Nanobody substitutions against a Methanoculleus DUF86 protein

The target was a DUF86 domain-containing protein from Methanoculleus.

Target sequence: MVLHALLVSIQASIDIANHLIAASSSRRPETYRESFAILCDEGLIPEDLSVQLSDLAGFRNVLVHLYCRLDLDEVYGVLQDDLPVVNRYRDLVRAMLRDRLLPE

Starting nanobody (VHH), numbered sequentially along the chain: QLQLVESGGGLVQAGGSLRLSCTASGSTWIMGWFRQGPGKEREFVALIAWSGGRTHYADSVKGRFTISRDNAKNTLYLQMNSLKSEDTAVYYCAAWGDDVREPDGYPYWGKGTRVTVSS

Here is the predicted structure of the unmutated complex.
Amino acid sequence: MVLHALLVSIQASIDIANHLIAASSSRRPETYRESFAILCDEGLIPEDLSVQLSDLAGFRNVLVHLYCRLDLDEVYGVLQDDLPVVNRYRDLVRAMLRDRLLPE
Amino acid sequence: QLQLVESGGGLVQAGGSLRLSCTASGSTWIMGWFRQGPGKEREFVALIAWSGGRTHYADSVKGRFTISRDNAKNTLYLQMNSLKSEDTAVYYCAAWGDDVREPDGYPYWGKGTRVTVSS
Repeated sequence: MVLHALLVSIQASIDIANHLIAASSSRRPETYRESFAILCDEGLIPEDLSVQLSDLAGFRNVLVHLYCRLDLDEVYGVLQDDLPVVNRYRDLVRAMLRDRLLPE
Repeated sequence: QLQLVESGGGLVQAGGSLRLSCTASGSTWIMGWFRQGPGKEREFVALIAWSGGRTHYADSVKGRFTISRDNAKNTLYLQMNSLKSEDTAVYYCAAWGDDVREPDGYPYWGKGTRVTVSS
């Protein structure tokens, strides 16, 4: 339950990045690192968050392949420190969407 | 095709140390170490994120093993200290790609390097 919600949240973060890129740039990322790097280059997220999100997306891919092979304590330990990163991104995206819903 | 080549394995006495290396033929994203002991299934040892800032270890190796990477050299390391006979295994390097078109891509594996810990 908690693991599933976290994996979904990580995938949603990737999906949001791709939507923001499509709305603001003609660049088309071929890698997850490039997706967050484009957001950083466009000034939409700070550099430290871009690195953290890229690392998090990588850990999501590892967990998808290892989910049924790892015990829940190992999976929880891998993801426990990632929640603040997801929350920070969510808050930043919420602020961006608020600004776009209040057009000039 | 990404190729991974491990090195640094060998015979060492219990309580000793070894440093394993794994050189990738190209850029990688998440990397890790796994091991397979005699008569056992392959097991997780350690993971490291591309930035080097995120690491995770199996409980059996915490405090004794340190994973690190040098992205300029495309090289992954495992510093193994306070080795025990239970650490005897073939150690495998693993690396994940980050192609957005393959979100569930499987890892690339090295051929492995043998570590034997004698008492």

All structures and effects on binding were computed predictions, not measurements.

Trial 1 changed I to E at position 30, in CDR1, and was predicted to come out level with the starting design, which remained the incumbent. Glutamate kept isoleucine's packing against target G58, F59 and V62 and added a hydrogen bond to the F59 backbone. The cost of partly burying a charge may have offset that bond.

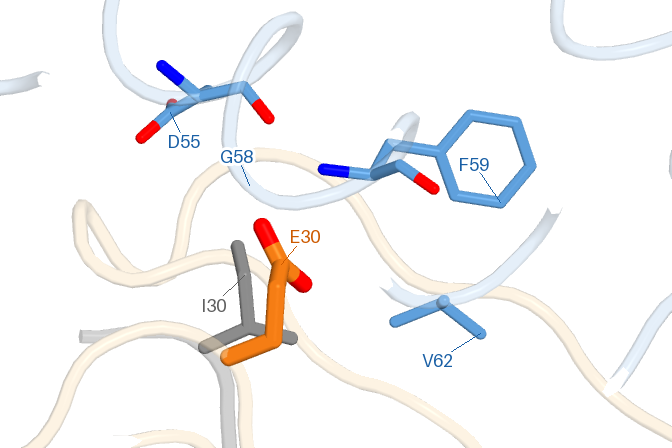
I to E at position 30, with the old side chain gray, the new one orange and target D55, G58, F59 and V62 blue. Each close-up shows one of several predicted models, with close polar atoms joined by dashes; the discussion ignores those that don't recur across predictions.

Trial 2, S to M at position 27 in CDR1, gave a binder modelled to engage about as tightly as the incumbent. Serine had hydrogen-bonded to target R33, whereas methionine found no lasting partner, suggesting that the bond mattered little.

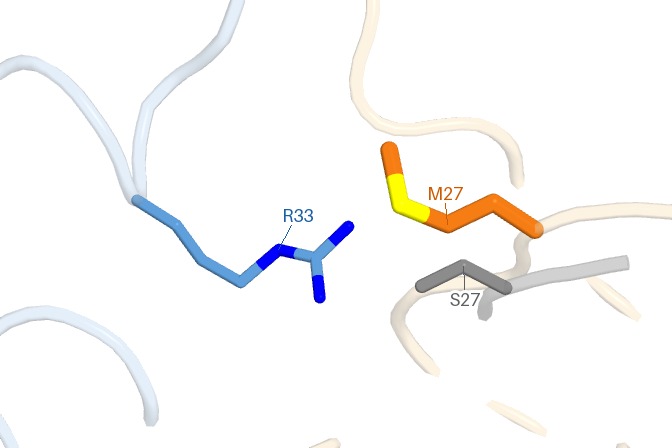
S to M at position 27, with target R33.

In trial 3, W to H at position 96 in CDR3, predicted affinity roughly equalled the incumbent's. Histidine traded tryptophan's contact with target V62 for packing against Y32 and a hydrogen bond to N61. Binder D104 and G105 lost their backbone bonds to target H65, so gains and losses may have balanced.

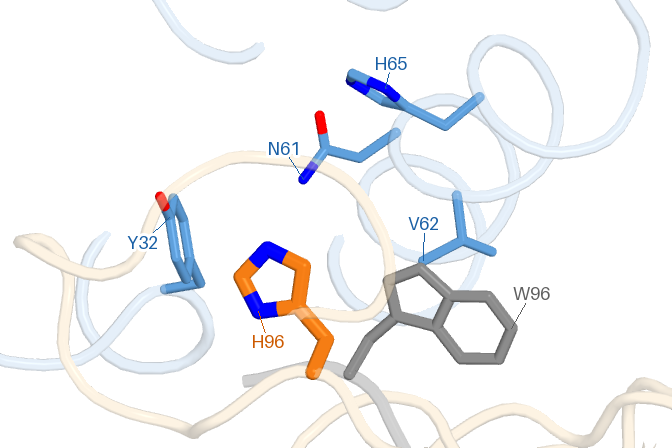
W to H at position 96, with target Y32, N61, V62 and H65.

Trial 4 changed D to G at position 98, in CDR3, with little effect on computed engagement. Aspartate had rested against target T31, Y32 and R33, forming a salt bridge with R33. Glycine made only a backbone-to-backbone bond with Y32. Binder G105 lost its bond to target H65, but new contacts with target L63, L66 and Y67 may have compensated.

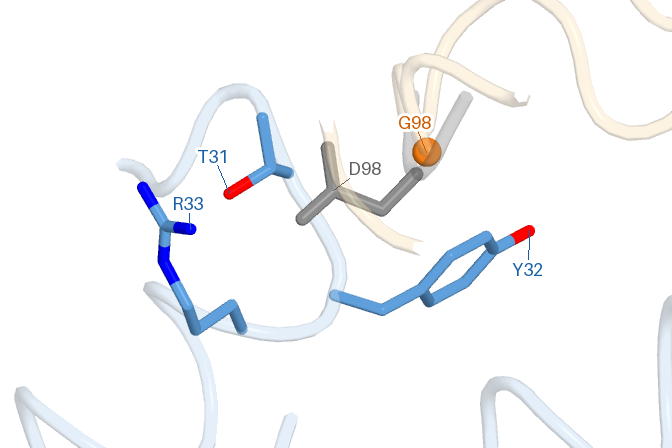
D to G at position 98, with target T31, Y32 and R33.

Trial 5 introduced E to F at position 102, in CDR3, and left predicted affinity about unchanged. Glutamate had only grazed target Y32, and the aromatic ring found no regular contact.

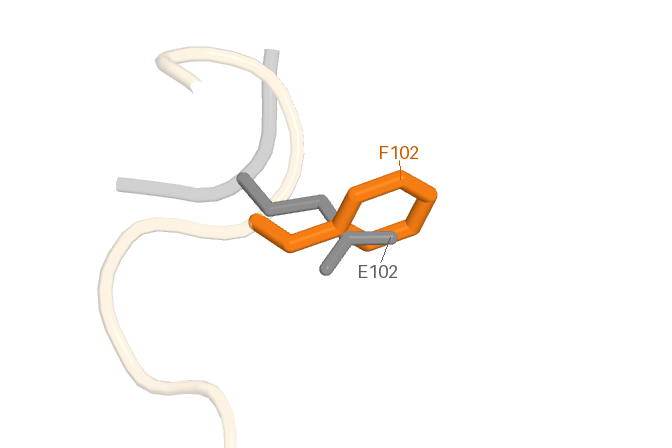
E to F at position 102, with no target residue near enough to draw.

The trial 6 variant, D to S at position 98, was expected to bind about as well as the incumbent, still the starting design. Serine touched only target T31, binder W29 lost contact with target R33 and A57, and binder D104 lost its bond to target H65. Again, the salt bridge appeared dispensable.

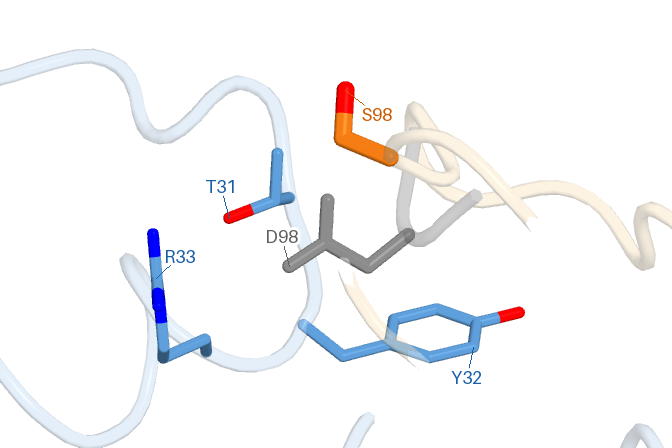
D to S at position 98, with target T31, Y32 and R33.

Trial 7, G to V at position 97 in CDR3, came out ahead in the predictions and became the incumbent. Neither residue made sustained contact with the target. Elsewhere, binder D59 gained a backbone hydrogen bond to target E74, although this brought like charges together. Valine may have stiffened the loop, but the contacts did not clearly explain the gain.

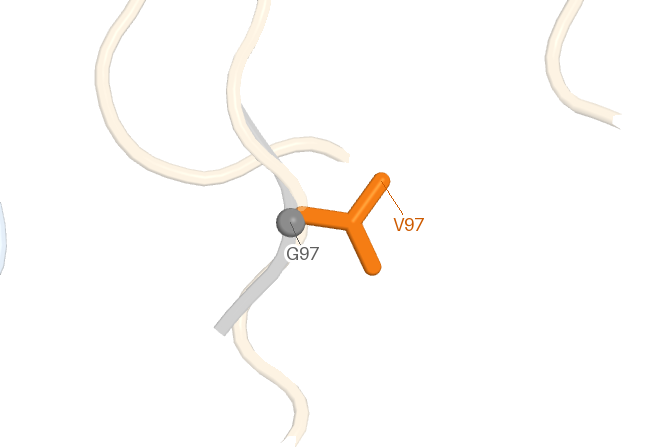
G to V at position 97, with no target residue near enough to draw.

Trial 8, D to E at position 98, was modelled to bind less tightly than the incumbent and was dropped. In the incumbent, aspartate lay against target T31 and Y32 and hydrogen-bonded to the Y32 and R33 backbones. Glutamate kept these contacts and added packing and a salt bridge with R33. The contacts therefore did not explain the loss, though the longer side chain may have fitted awkwardly.

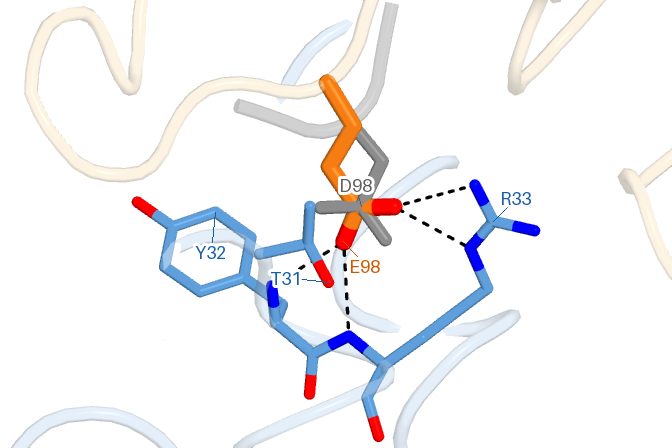
D to E at position 98, with target T31, Y32 and R33.

In trial 9, W to F at position 96, predicted affinity exceeded the incumbent's, and the substitution was carried forward alongside V97. Phenylalanine retained tryptophan's contacts with target N61, V62 and L66 and added H65. Binder F34, P103 and P107 gained packing against target R69, Y32 and H65 respectively, while binder A49 lost contact with target F59 and binder D59 lost its bond to target E74. The smaller ring may have seated better against this helix.

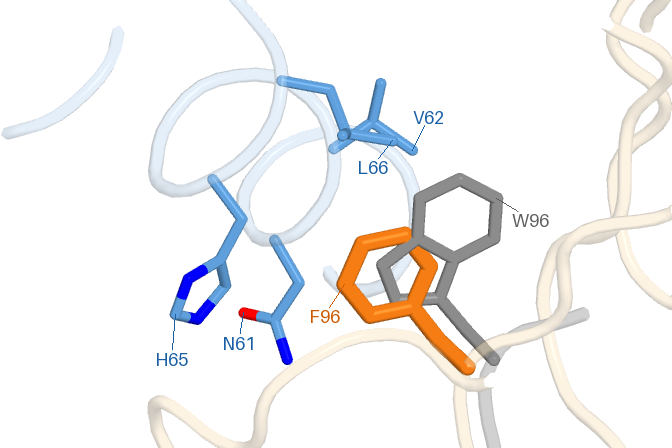
W to F at position 96, with target N61, V62, H65 and L66.

Trial 10 changed D to V at position 98 and sharply reduced computed engagement. The binder could not be placed reliably on the target. Branched, nonpolar valine cannot reproduce aspartate's hydrogen bonds to the target Y32 and R33 backbones, and it may have crowded a site that had earlier accepted glycine and serine.

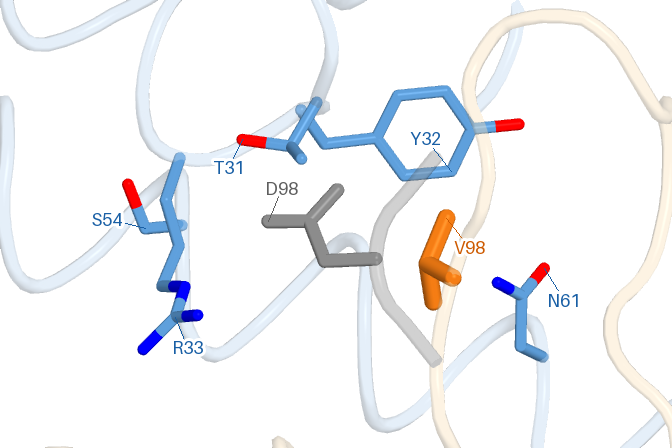
D to V at position 98, with target T31, Y32, R33, S54 and N61.

Trial 11 introduced D to Y at position 104, in CDR3, without appreciably altering predicted affinity, so the incumbent stayed. The salt bridge to target R60 gave way to packing against R60 and V64 and a hydrogen bond to Q11, while the backbone bond to H65 persisted. The exchange was apparently even.

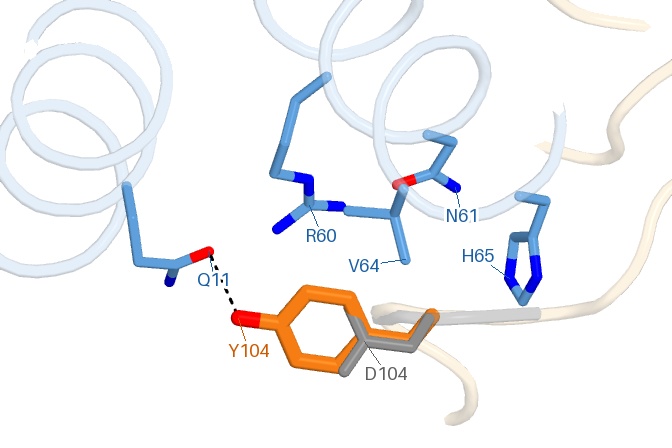
D to Y at position 104, with target Q11, R60, N61, V64 and H65.

The trial 12 variant, I to T at position 30, was expected to bind about as well as the incumbent and was not kept. Threonine still touched target V62, and its hydrogen bond to the G58 backbone may have made up for lost packing against G58 and F59.

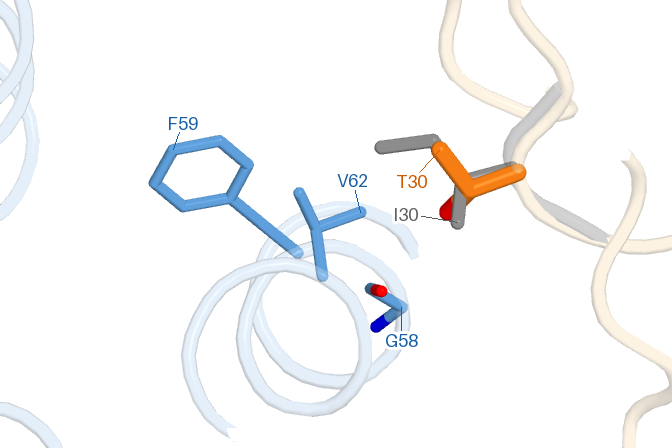
I to T at position 30, with target G58, F59 and V62.

Trial 13, H to Y at position 56 at the edge of CDR2, finished level in the predictions, leaving the incumbent in place. Both rings lay against target F59 and V78. Tyrosine added a hydrogen bond to target D82, and binder D59 regained its bond to target E74. Such bonds may add little where they merely replace bonds to water.

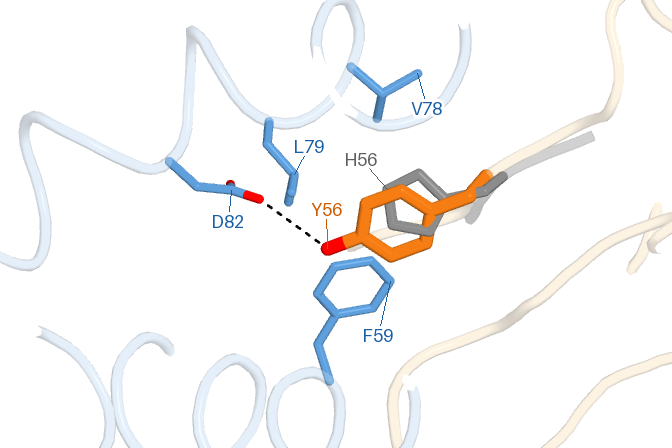
H to Y at position 56, with target F59, V78, L79 and D82.

Trial 14, D to Q at position 98, was modelled to bind far less tightly than the incumbent. No trustworthy arrangement of the complex emerged, so the new contacts could not be read. Like glutamate, glutamine may have been too long for aspartate's place beside the target Y32 and R33 backbones, and it also lacked the negative charge.

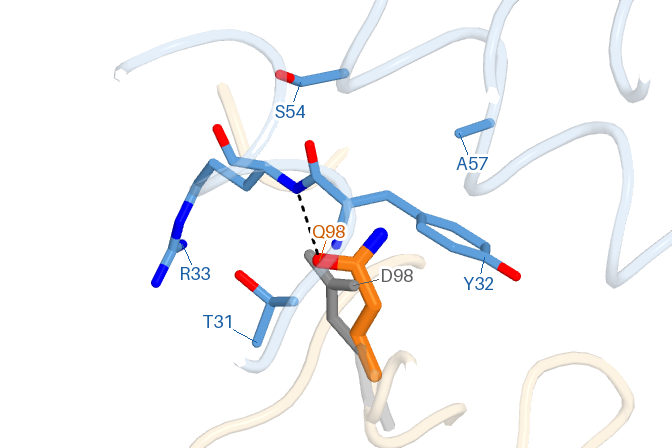
D to Q at position 98, with target T31, Y32, R33, S54 and A57.

In trial 15, I to V at position 30, predicted affinity roughly matched the incumbent's, and isoleucine stayed. The shorter valine reached target G58 and V62 but not F59, suggesting, as threonine had, that this position did not need to touch F59.

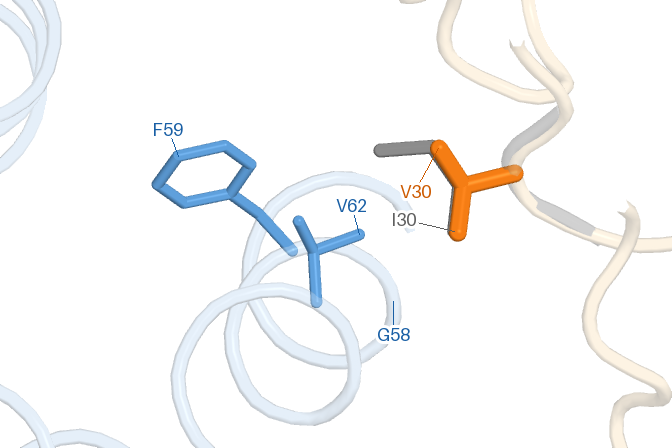
I to V at position 30, with target G58, F59 and V62.

Trial 16 changed S to L at position 51, in CDR2, and reduced computed engagement. Serine had bonded to target D55 through both its backbone and its hydroxyl. Leucine kept the backbone bond and touched target V51, while binder H56 lost contact with target F59. New contacts elsewhere with target R33 apparently did not repay the loss of a hydrogen-bond donor beside the carboxylate.

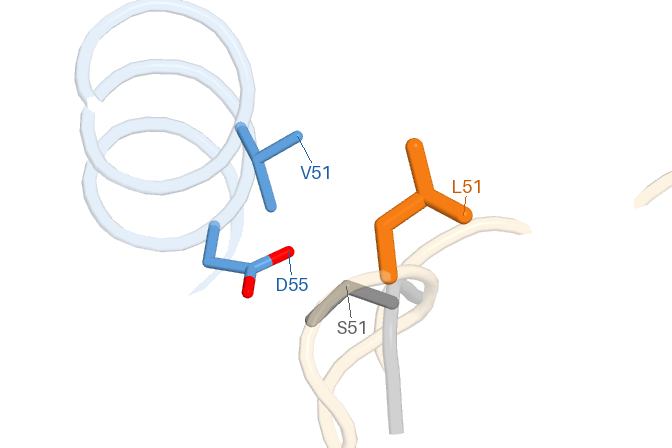
S to L at position 51, with target V51 and D55.

Trial 17 introduced W to P at position 29, in CDR1, and greatly lowered predicted affinity. Tryptophan had covered target Y32, A57 and G58 and hydrogen-bonded to the S54 backbone, whereas proline reached only G58. Other binder residues lost contacts with target D55, V62 and R69, despite new backbone bonds to N61. Losing the broad ring probably mattered, and proline may also have distorted the loop.

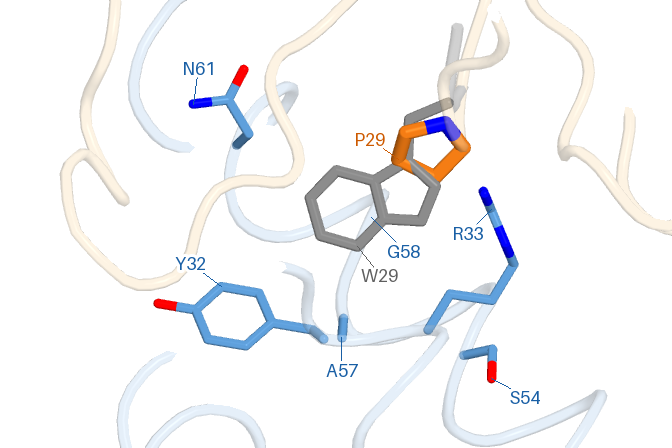
W to P at position 29, with target Y32, R33, S54, A57, G58 and N61.

The trial 18 variant, G to R at position 53 in CDR2, was expected to bind more avidly than the incumbent and replaced it. Neither residue held a consistent contact with the target, so the contacts did not explain the gain. Longer-range attraction to acidic target residues such as D55 and D82 was one possibility.

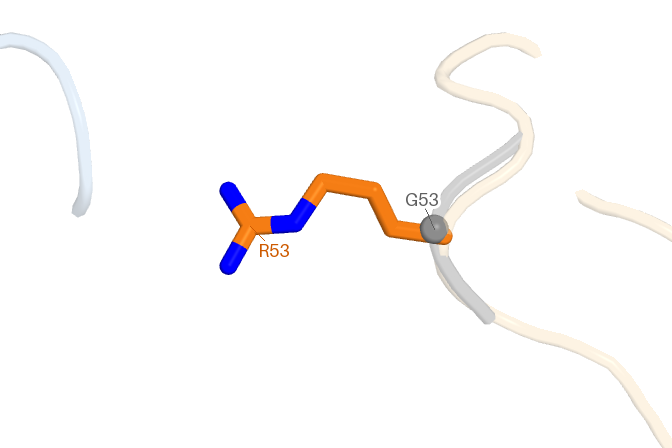
G to R at position 53, with no target residue near enough to draw.

The best design combined G to R at position 53, W to F at position 96 and G to V at position 97, and was predicted to bind far better than the starting nanobody.

Final sequence: QLQLVESGGGLVQAGGSLRLSCTASGSTWIMGWFRQGPGKEREFVALIAWSGRRTHYADSVKGRFTISRDNAKNTLYLQMNSLKSEDTAVYYCAAFVDDVREPDGYPYWGKGTRVTVSS

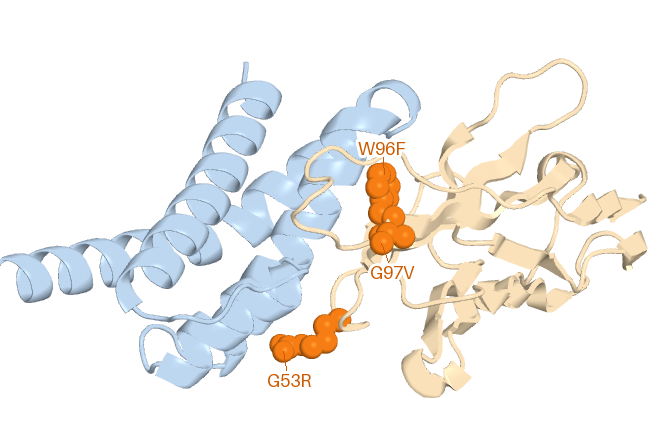
The final complex, with the target pale blue, the binder pale orange and the side chains that differ from the start as orange spheres.

Overall, the predictions favored aromatic packing against the target's helices, with binder W29 over target Y32, A57 and G58, and binder F96 against target N61, V62, H65 and L66. They also favored short polar side chains at binder S51, facing target D55, and binder D98, facing the target Y32 and R33 backbones. Glycine and serine were tolerated at 98, though tested only in the starting design. Binder V97 and R53 helped without lasting target contact. Binder R54 and V100 met target D82 and the E30 to Y32 stretch respectively, but were never varied.

Binder positions 27, 30, 56, 102 and 104 accepted the substitutions tried without clear benefit, and extra hydrogen bonds or salt bridges were no guarantee of a gain. The predictions argued against proline at 29, leucine at 51, and longer or branched side chains at 98, especially glutamine and valine.